# Reviewing an antibody Fv against a winged helix-turn-helix protein

The target is a winged helix-turn-helix domain-containing protein from Bacillota, possibly just one domain of it. The site spans helices, strands and loops, and mixes hydrophobic side chains with charged, mostly basic ones.

Target sequence: LMGALGSNTTAQEKTLLAFKGLTIDLNTYTVHTNKEEISLTGKELELLKFFTSNPGQVFTKTQLFRNVWDDNYIEDDNTVMVHIRKLRKKIEINPSNPKFIQTVWGIGYKFVGEKLED

Starting Fv: VH: QVQLVQSGAEVKKPGASVKVSCKASGYTFTNYGISWVRQAPGQGIEWMGWINNYYGFANYAQKVQGRVTMTTDRSTSTAYMDLRSLRSDDTAVYYCARVDPDQEDDDPNHVAIDVWGQGTTVTVSS VL: DVVMTQSPLSLPVTLGQPASISCRSSQSLLSFLGINLLNWFQQRPGQSPRRLIYKASNRASGVPDRFSGSGSGTDFTLKISRVEAEDVGFYYCMQNKSSQGTFGGGTKVEIK

Predicted starting complex, target first:
């Protein structure tokens, strides 16, 4: 019994990010909210992973673009904002008053969340 | 109630610097930003930059990039604009104005100005 | 840069009559959400500017209802339904869609 569950437990724990009201499964590209399980696109997951790896840190649209979209993409002023909106529709209870992905007016965006231990 | 009171007029020589202050009252300073603009004699209004009062991050207009520093002191609810290497074409009335963060649009770069200070005349002449 | 063009540059008006000021932008001021990011400011002689209109048509607090804004995209209008003596001064449009905000050149309103 130890072999099957033991060999996968550490990898699965590293691929799950848990916050109060939000759990992110990096292997299946899904999020679990208080409401339901929702699938993310690849870029939506990459953006959310970047945010949740840097909680509380404010990023400009340009900084988010550079860290989530590689050198093969041409920066468009709307690309980041469109993906922020898509993420909010999927993870926020009220996308018009977001609690996780917050706008910092004049600078950019940040992620706020209470990380759950293990 | 909401008030922005600026420091007094300045006369400077080319090459000097000037620091204009803007003291805010009647609201929670760190919930808003401060924008700086200027109006040269007989000309229209030109935006110089703005600062988020909570984080202290500033965004500057390209024309003054490298010569301007915007700061805040949240303990006194005061914003500062320091313009260096002054030229005669920097002669203007400098205004601070409050940035209102209550935009319906989610784009952080859409900065709205609502309340203006009284202006500070800066004259640069040799 | 977004270029803002106002007309007329000078607007002599008769007390009690309507006045209209035009503002045209070189680019659409509609945000992704369809909000027109266009503001109007009034600067009375010897005073600092004050906000009259935001988001193209919303009157700021304390602004008399004789002031109204309209338009969308690239073409905007400020109207004063009945001009009063205290309406003398300069009027500026301003776009806040770009991170580099820009103002129109101004319109001087005078009583003739």
């Amino acid at each position: 019994l130890m072999g099957a569950l033991g060999s996968n437990t550490t990898a699965q724990e590293k691929t799950l990010l848990a916050f109060k009201g939000l759990t992110i499964d990096l292997n299946t590209y899904t999020v679990h909210t208080n409401k339901e399980e929702i699938s993310l696109t690849g870029k939506e997951l990459e953006l959310l992973k970047f945010f949740t790896s840097n909680p509380g840190q404010v990023f400009t649209k340009t900084q988010l673009f550079r860290n989530v979209w590689d050198d093969n993409y041409i920066e468009d002023d709307n690309t980041v904002m469109v993906h922020i909106r898509k993420l909010r529709k999927k993870i926020e209870i009220n996308p018009s008053n977001p609690k996780f992905i917050q706008t910092v007016w004049g600078i950019g965006y940040k992620f706020v969340g209470e990380k759950l231990e293990d | 109630q909401v008030q922005l009171v600026q420091s007094g007029a300045e006369v400077k020589k080319p090459g000097a610097s000037v620091k204009v202050s803007c003291k805010a009252s009647g609201y929670t300073f760190t919930n808003y930003g401060i924008s700086w603009v200027r109006q040269a004699p007989g000309q229209g209004i030109e935006w110089m930059g703005w600062i988020n009062n909570y984080y202290g991050f500033a965004n500057y207009a390209q024309k003054v990039q490298g010569r301007v520093t915007m700061t805040t002191d949240r303990s006194t609810s005061t914003a500062y604009m320091d313009l260096r290497s002054l030229r005669s074409d920097d002669t203007a009335v400098y205004y601070c104005a409050r940035v209102d963060p209550d935009q319906e649009d989610d784009d952080p770069n859409h900065v709205a100005i609502d309340v203006w200070g009284q202006g500070t005349t800066v004259t640069v002449s040799s | 840069d977004v270029v803002m063009t106002q007309s007329p540059l000078s607007l002599p008006v008769t007390l009690g009559q309507p006045a209209s000021i035009s503002c045209r932008s070189s680019q659409s001021l509609l945000s992704f959400l369809g909000i027109n990011l266009l503001n109007w400011f009034q600067q009375r002689p010897g005073q600092s500017p004050r906000r009259l209109i935001y988001k193209a048509s919303n009157r700021a607090s304390g602004v008399p209802d004789r002031f109204s804004g309209s338009g969308s995209g690239t073409d905007f209008t400020l109207k004063i339904s009945r001009v009063e003596a205290e309406d003398v001064g300069f009027y500026y449009c301003m776009q806040n869609k770009s991170s580099q905000g820009t103002f129109g050149g101004g319109t001087k309103v005078e009583i003739k």

Every structure and outcome here is predicted by computation, and none has been measured. Binder residues are marked HC (heavy chain) or LC (light chain), and unmarked residues belong to the target. Numbering is sequential along each chain.

## HC F57Y

HC F57Y ranks about the same as the starting design and is not kept. Either ring at this CDR-H2 position rests against target I107, so the added hydroxyl appears tolerated but of little use alone.

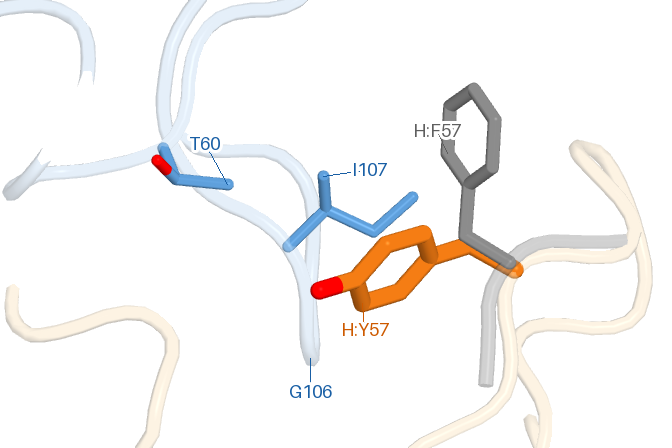
HC F57Y beside target T60, G106 and I107, with the old side chain gray, the new one orange and target residues blue. Only one of the repeated predictions is pictured each time, with dashes for its possible hydrogen bonds; the text counts only contacts that most of the models share.

## HC A112S

With HC A112S the ranking hardly moves, and the start stays in place. Neither side chain at this CDR-H3 position steadily touches the target. Elsewhere, HC V111 gains packing against W105 while HC D107 loses it against M81.

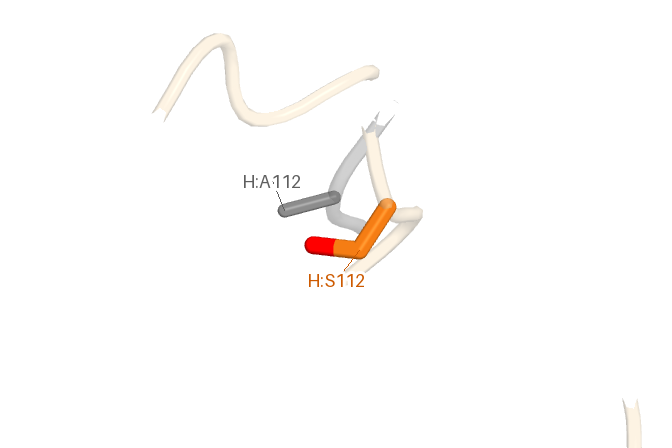
HC A112S, with no target residue close enough to draw.

## HC W50Q, N52F, Q103V and D106W

Combining HC W50Q, N52F, Q103V and D106W ranks far worse than the start, and the complex cannot be modelled reliably. Previously, HC W50 lay against W105 and G106, HC N52 hydrogen-bonded to the W105 backbone, and HC Q103 grazed W105. HC D106 formed a salt bridge with R88. Losing aromatic packing and polar pairing together is a plausible cause.

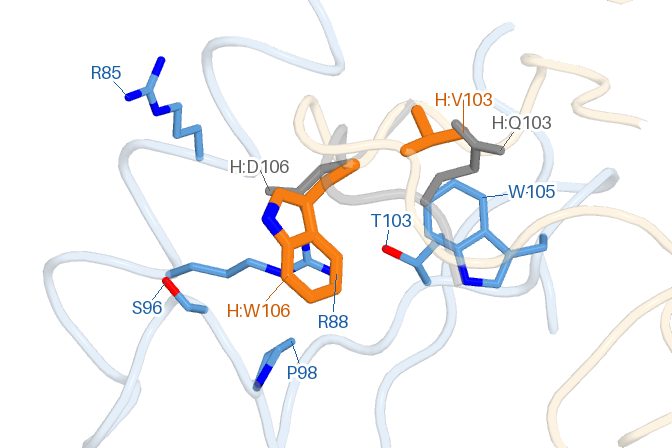
HC D106W and Q103V near target R85, R88 and W105.

## HC P108Y and N109D

The HC P108Y and N109D variant is expected to be a weaker binder than the start, and its placement is uncertain. HC P108 had nestled among K61, W105, I107, G108 and Y109, with a backbone hydrogen bond to G106, whereas HC N109 only brushed K61 and G106. Tyrosine may be too bulky to replace the compact proline, although neither substitution is tested alone.

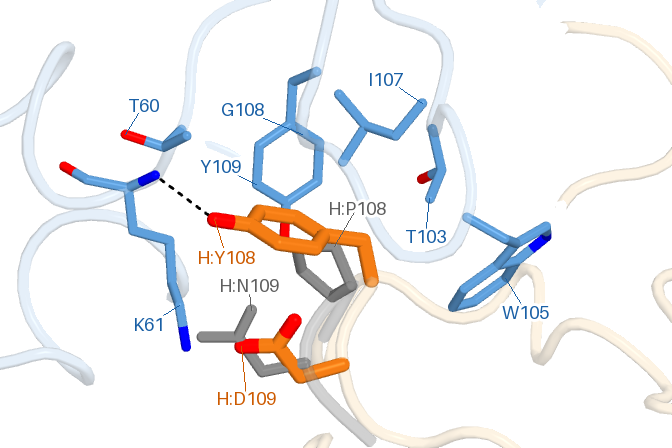
HC P108Y and N109D among target K61, W105, I107 and Y109.

## HC F57Y and Q103R

Pairing HC F57Y with HC Q103R leaves the ranking level, so the start remains the best design so far. The tyrosine reaches V58 as well as I107, while the arginine, like the glutamine, only skims W105. HC W50 gains a hydrogen bond to the G106 backbone, but HC Y55 loses its packing against V58 and I107, so gains and losses may cancel.

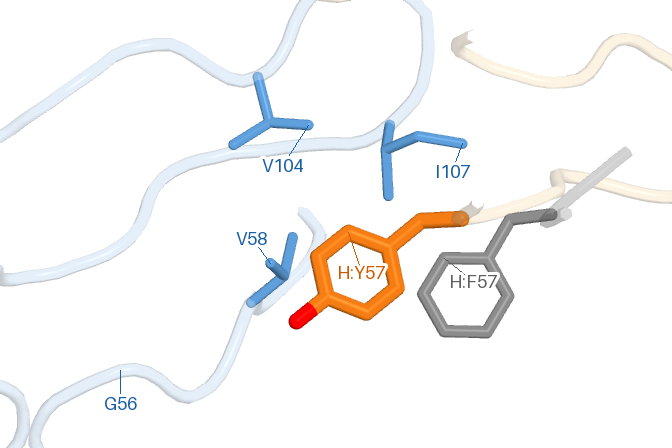
HC F57Y with target G56, V58, V104 and I107.

## HC N52D and P108D, LC F32S and L33R

HC N52D and P108D with LC F32S and L33R are predicted to bind far more weakly than the start, and no dependable pose emerges. In CDR-L1, LC F32 had covered M81 and V82, and LC L33 had leaned on R85, which could repel an arginine. The HC substitutions put acids beside W105 and I107, where burying charge is probably costly.

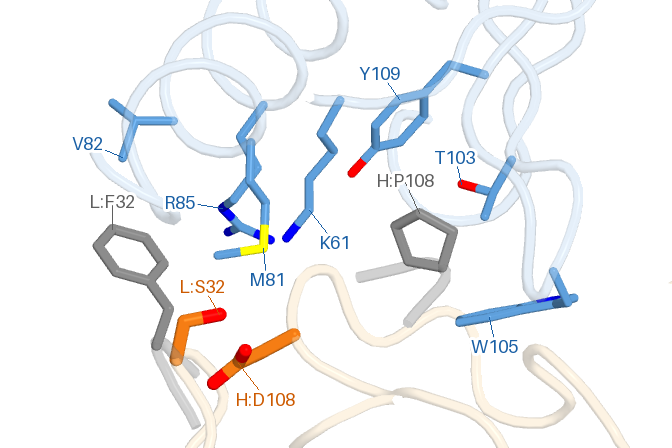
HC P108D and LC F32S, laid onto the earlier pose, near target K61, M81, V82 and W105.

## HC Y55F, F57Y, D102M and N109D

With HC Y55F, F57Y, D102M and N109D, the modelled interface improves, giving a new best design so far. HC D109 forms a salt bridge with K61, which the asparagine scarcely reached. HC F55 loses the hydrogen bond to K110 but packs against that lysine and V104, leaving V58 and I107 to HC Y57. HC position 102 makes no lasting contact either way.

Elsewhere, LC K97 pairs with D77 and LC L33 leaves R85. The new charge pairs may explain the gain, but no single substitution can take the credit.

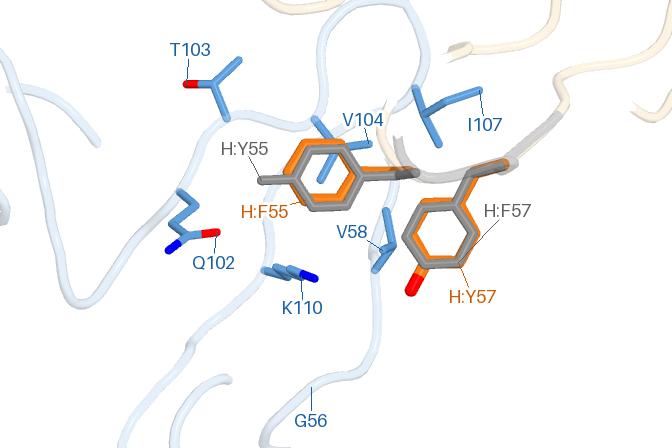
HC Y55F and F57Y near target V58, V104, I107 and K110, with the old binder laid onto the new pose.

## HC F55Y, D109N, H110I and V111L

HC F55Y, D109N, H110I and V111L together rank level with the best design so far and are not adopted. HC Y55 regains its hydrogen bond to K110, while the salt bridges from HC D109 and LC K97 disappear. HC position 110 still has no steady contact. HC L111 packs against W105 and G106, which valine only grazed, so added packing may offset the lost charge pairs.

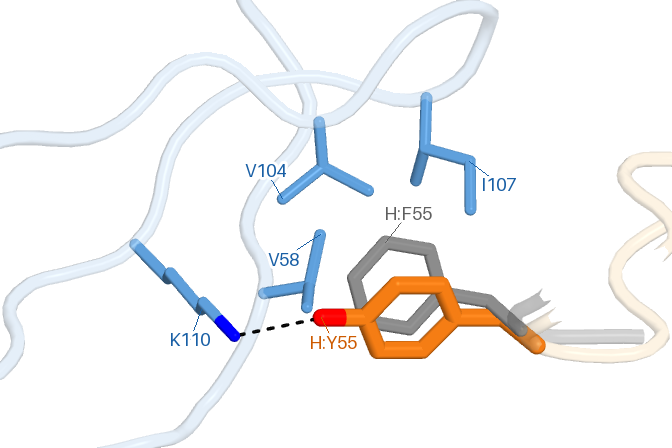
HC F55Y near target V58, V104, I107 and K110, with the old binder laid onto the new pose.

## HC Y32G and F55S

The modelled interface deteriorates sharply with HC Y32G and F55S, leaving no trustworthy pose. HC F55 had lain against V104 and K110, and HC Y32 in CDR-H1 had lightly touched W105. Removing both rings probably costs hydrophobic coverage, and glycine may also loosen its loop.

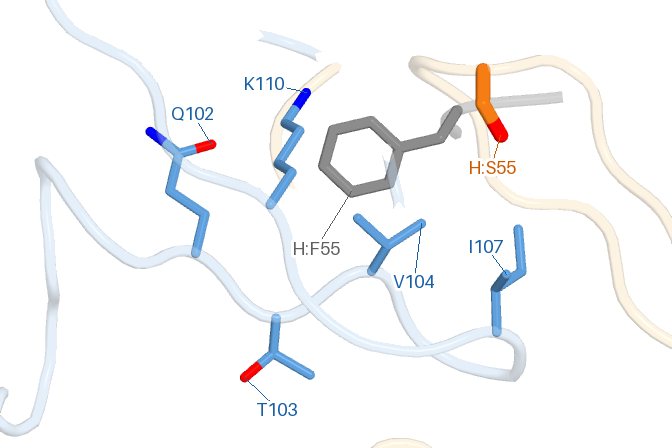
HC F55S beside target V104, I107 and K110.

## HC G33D, N52K, F55P and P108N

A variant carrying HC G33D, N52K, F55P and P108N ranks far below the best design so far and cannot be placed with confidence. All the original residues sat on or beside the target stretch from V104 to Y109. New charges near W105, a lost ring and altered loop prolines could each spoil that fit.

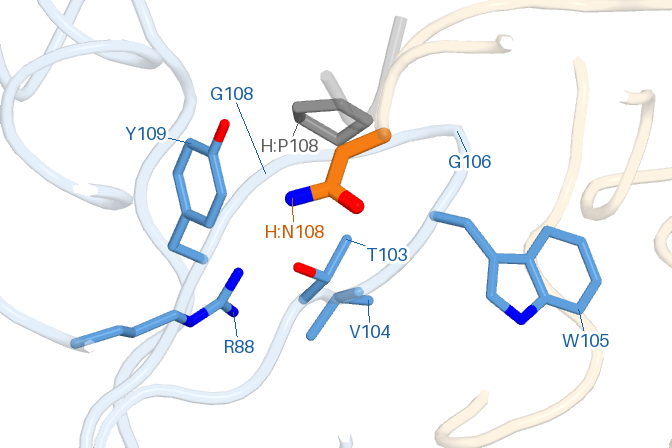
HC P108N, laid onto the earlier pose, near target W105, G106, G108 and Y109.

## HC N52S and N59Y

HC N52S with HC N59Y is expected to give a much weaker binder, and its pose is unresolved. HC N52 had packed against W105 and bonded to its backbone, while HC N59 sat at the edge of G106 and I107. Serine may be too short for that hydrogen bond, or tyrosine may crowd the target loop.

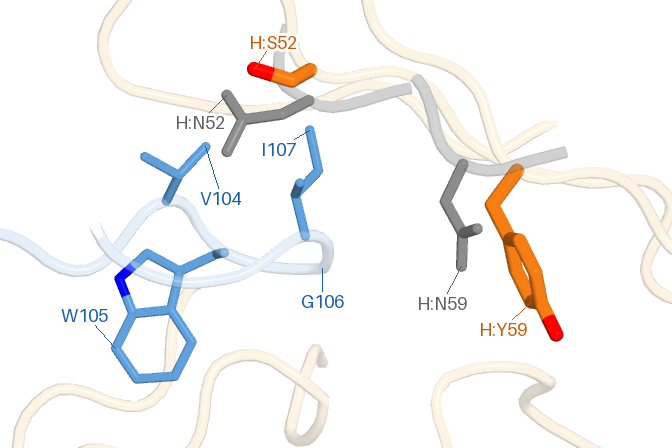
HC N52S and N59Y beside target V104, W105, G106 and I107.

## HC Y54E and Q103R

The HC Y54E and Q103R variant ranks better and becomes the best design so far. HC R103 packs against W105, which glutamine barely met, although HC N52 loses its own packing there. Arginine suits an aromatic face, yet it brought no gain alongside HC F57Y earlier. HC position 54 has no steady contact before or after, but glutamate might complement the basic site from a distance.

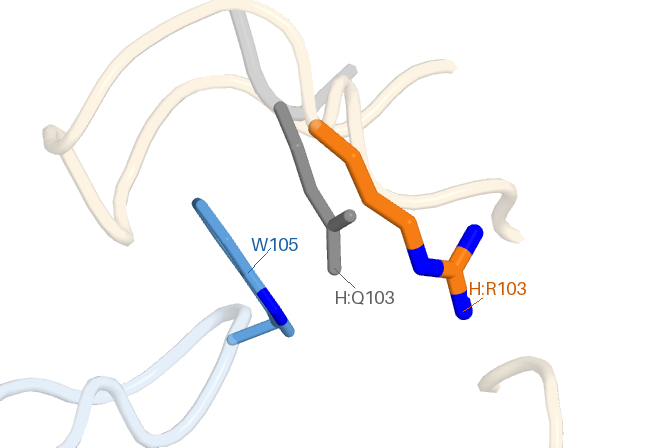
HC Q103R beside target W105.

## HC V99L

HC V99L is predicted to bind more tightly and is carried forward. Neither residue at this CDR-H3 position holds a target contact, but HC N52 now packs against V104 and HC V111 against W105. The larger side chain presumably acts indirectly, by adjusting how the loops sit.

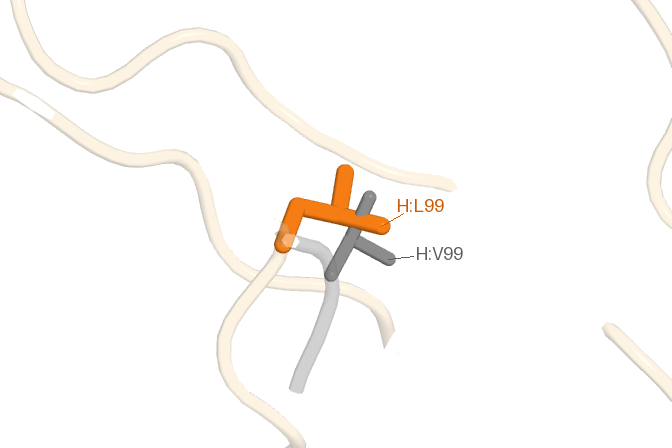
HC V99L, with no target residue near enough to show.

## HC E104Q and D107R

With HC E104Q and D107R, the design ranks far worse and has no reliable pose. HC E104 had only brushed R85, but HC D107 had formed a salt bridge with K61. Reversing that charge is the likelier cause, though the loss of both acids may matter on a basic surface.

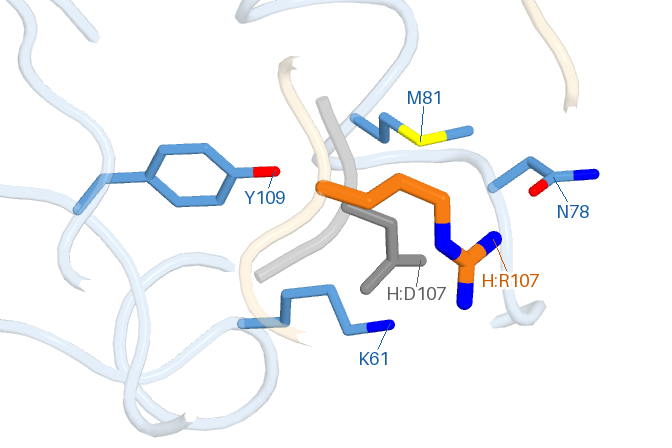
HC D107R near target K61, N78, M81 and Y109.

## HC A112S and LC Q100P

Adding HC A112S and LC Q100P makes little difference to the ranking, and neither is kept. Both positions lack steady target contacts before and after. HC D106 loses a salt bridge with R85, suggesting that this particular pairing is dispensable.

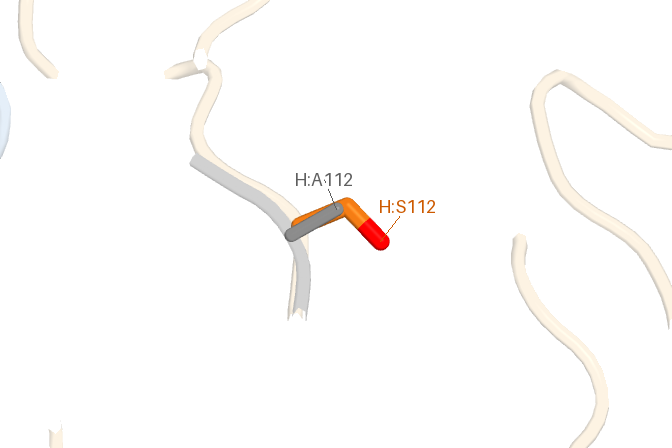
HC A112S, with no target residue within drawing range.

## HC N52S, F55N, N59I and D106S

The combination of HC N52S, F55N, N59I and D106S is predicted to bind more weakly than the best design so far. HC S52 loses the hydrogen bond to the W105 backbone, and HC N55 hardly reaches V104 and K110. HC S106 keeps the backbone bond to Y109 and touches M81 and R85, but forfeits the salt bridges with R85 and R88. Closer packing of HC I59 against I107 apparently cannot compensate.

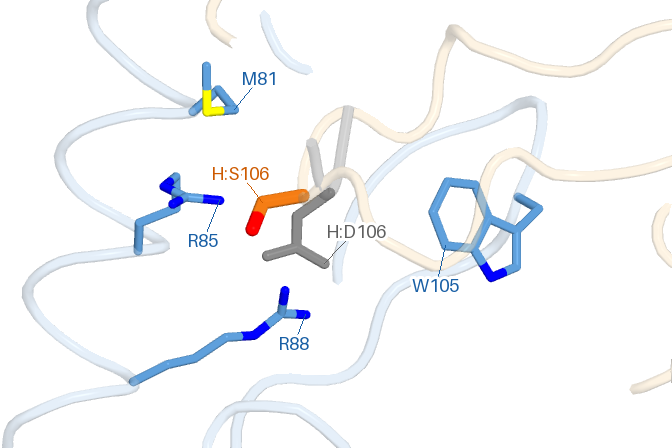
HC D106S near target M81, R85, R88 and W105.

## LC Q100P

LC Q100P alone ranks about level with the best design so far and is left out. This CDR-L3 position has no lasting target contact with either residue. HC R103 loses its packing against W105 at no evident cost.

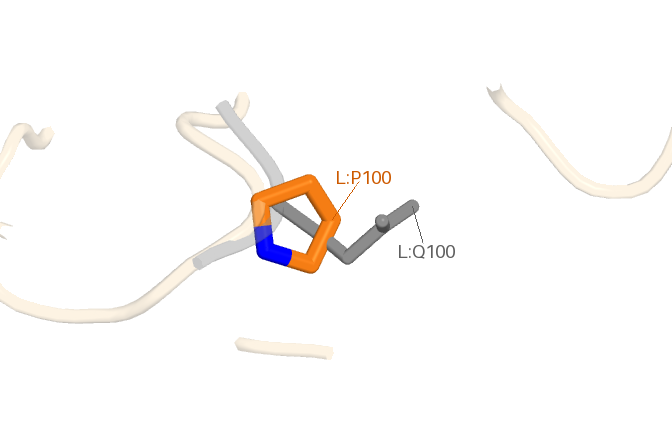
LC Q100P, with no target residue close enough to show.

## The best design and what the target wants

The best design overall carries HC Y54E, Y55F, F57Y, V99L, D102M, Q103R and N109D. It ranks far better than the start, and its interface is predicted with confidence.

Final Fv: VH: QVQLVQSGAEVKKPGASVKVSCKASGYTFTNYGISWVRQAPGQGIEWMGWINNEFGYANYAQKVQGRVTMTTDRSTSTAYMDLRSLRSDDTAVYYCARLDPMREDDDPDHVAIDVWGQGTTVTVSS VL: DVVMTQSPLSLPVTLGQPASISCRSSQSLLSFLGINLLNWFQQRPGQSPRRLIYKASNRASGVPDRFSGSGSGTDFTLKISRVEAEDVGFYYCMQNKSSQGTFGGGTKVEIK

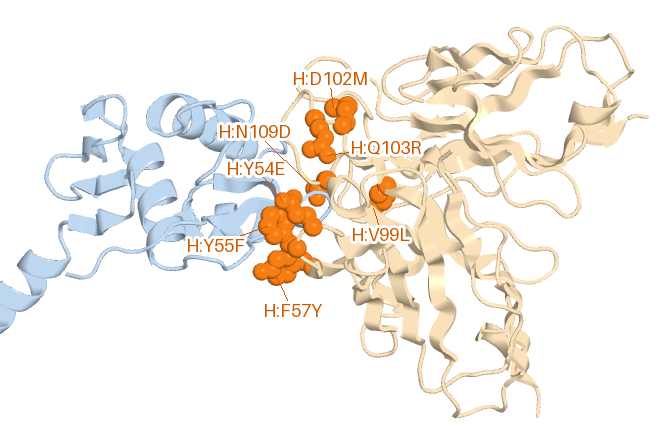
The final complex, with the target pale blue, the binder pale orange and side chains that differ from the start as orange spheres.

The predictions favor a close fit around target V104 to Y109. Compact HC P108 and aromatic HC W50 meet G106, HC N52 hydrogen-bonds to the W105 backbone, and HC P101 and V111 pack against W105. Rings at HC positions 55 and 57, either phenylalanine or tyrosine, cover V58, V104 and I107. Leucine is preferred to valine at HC position 99, the only gain traced to a single substitution.

Around this core, the models favor complementary charges: HC D106 facing R88, HC D107 and D109 facing K61, and LC K97 facing D77, although the last two pairings appear replaceable. LC F32 supplies a hydrophobic cover for M81 and V82.

The predictions argue against replacing HC N52 or P108, removing the ring at HC position 55, or giving up the acids at HC positions 106 and 107. Each of these warnings rests on variants with several substitutions, so the individual costs remain inferred.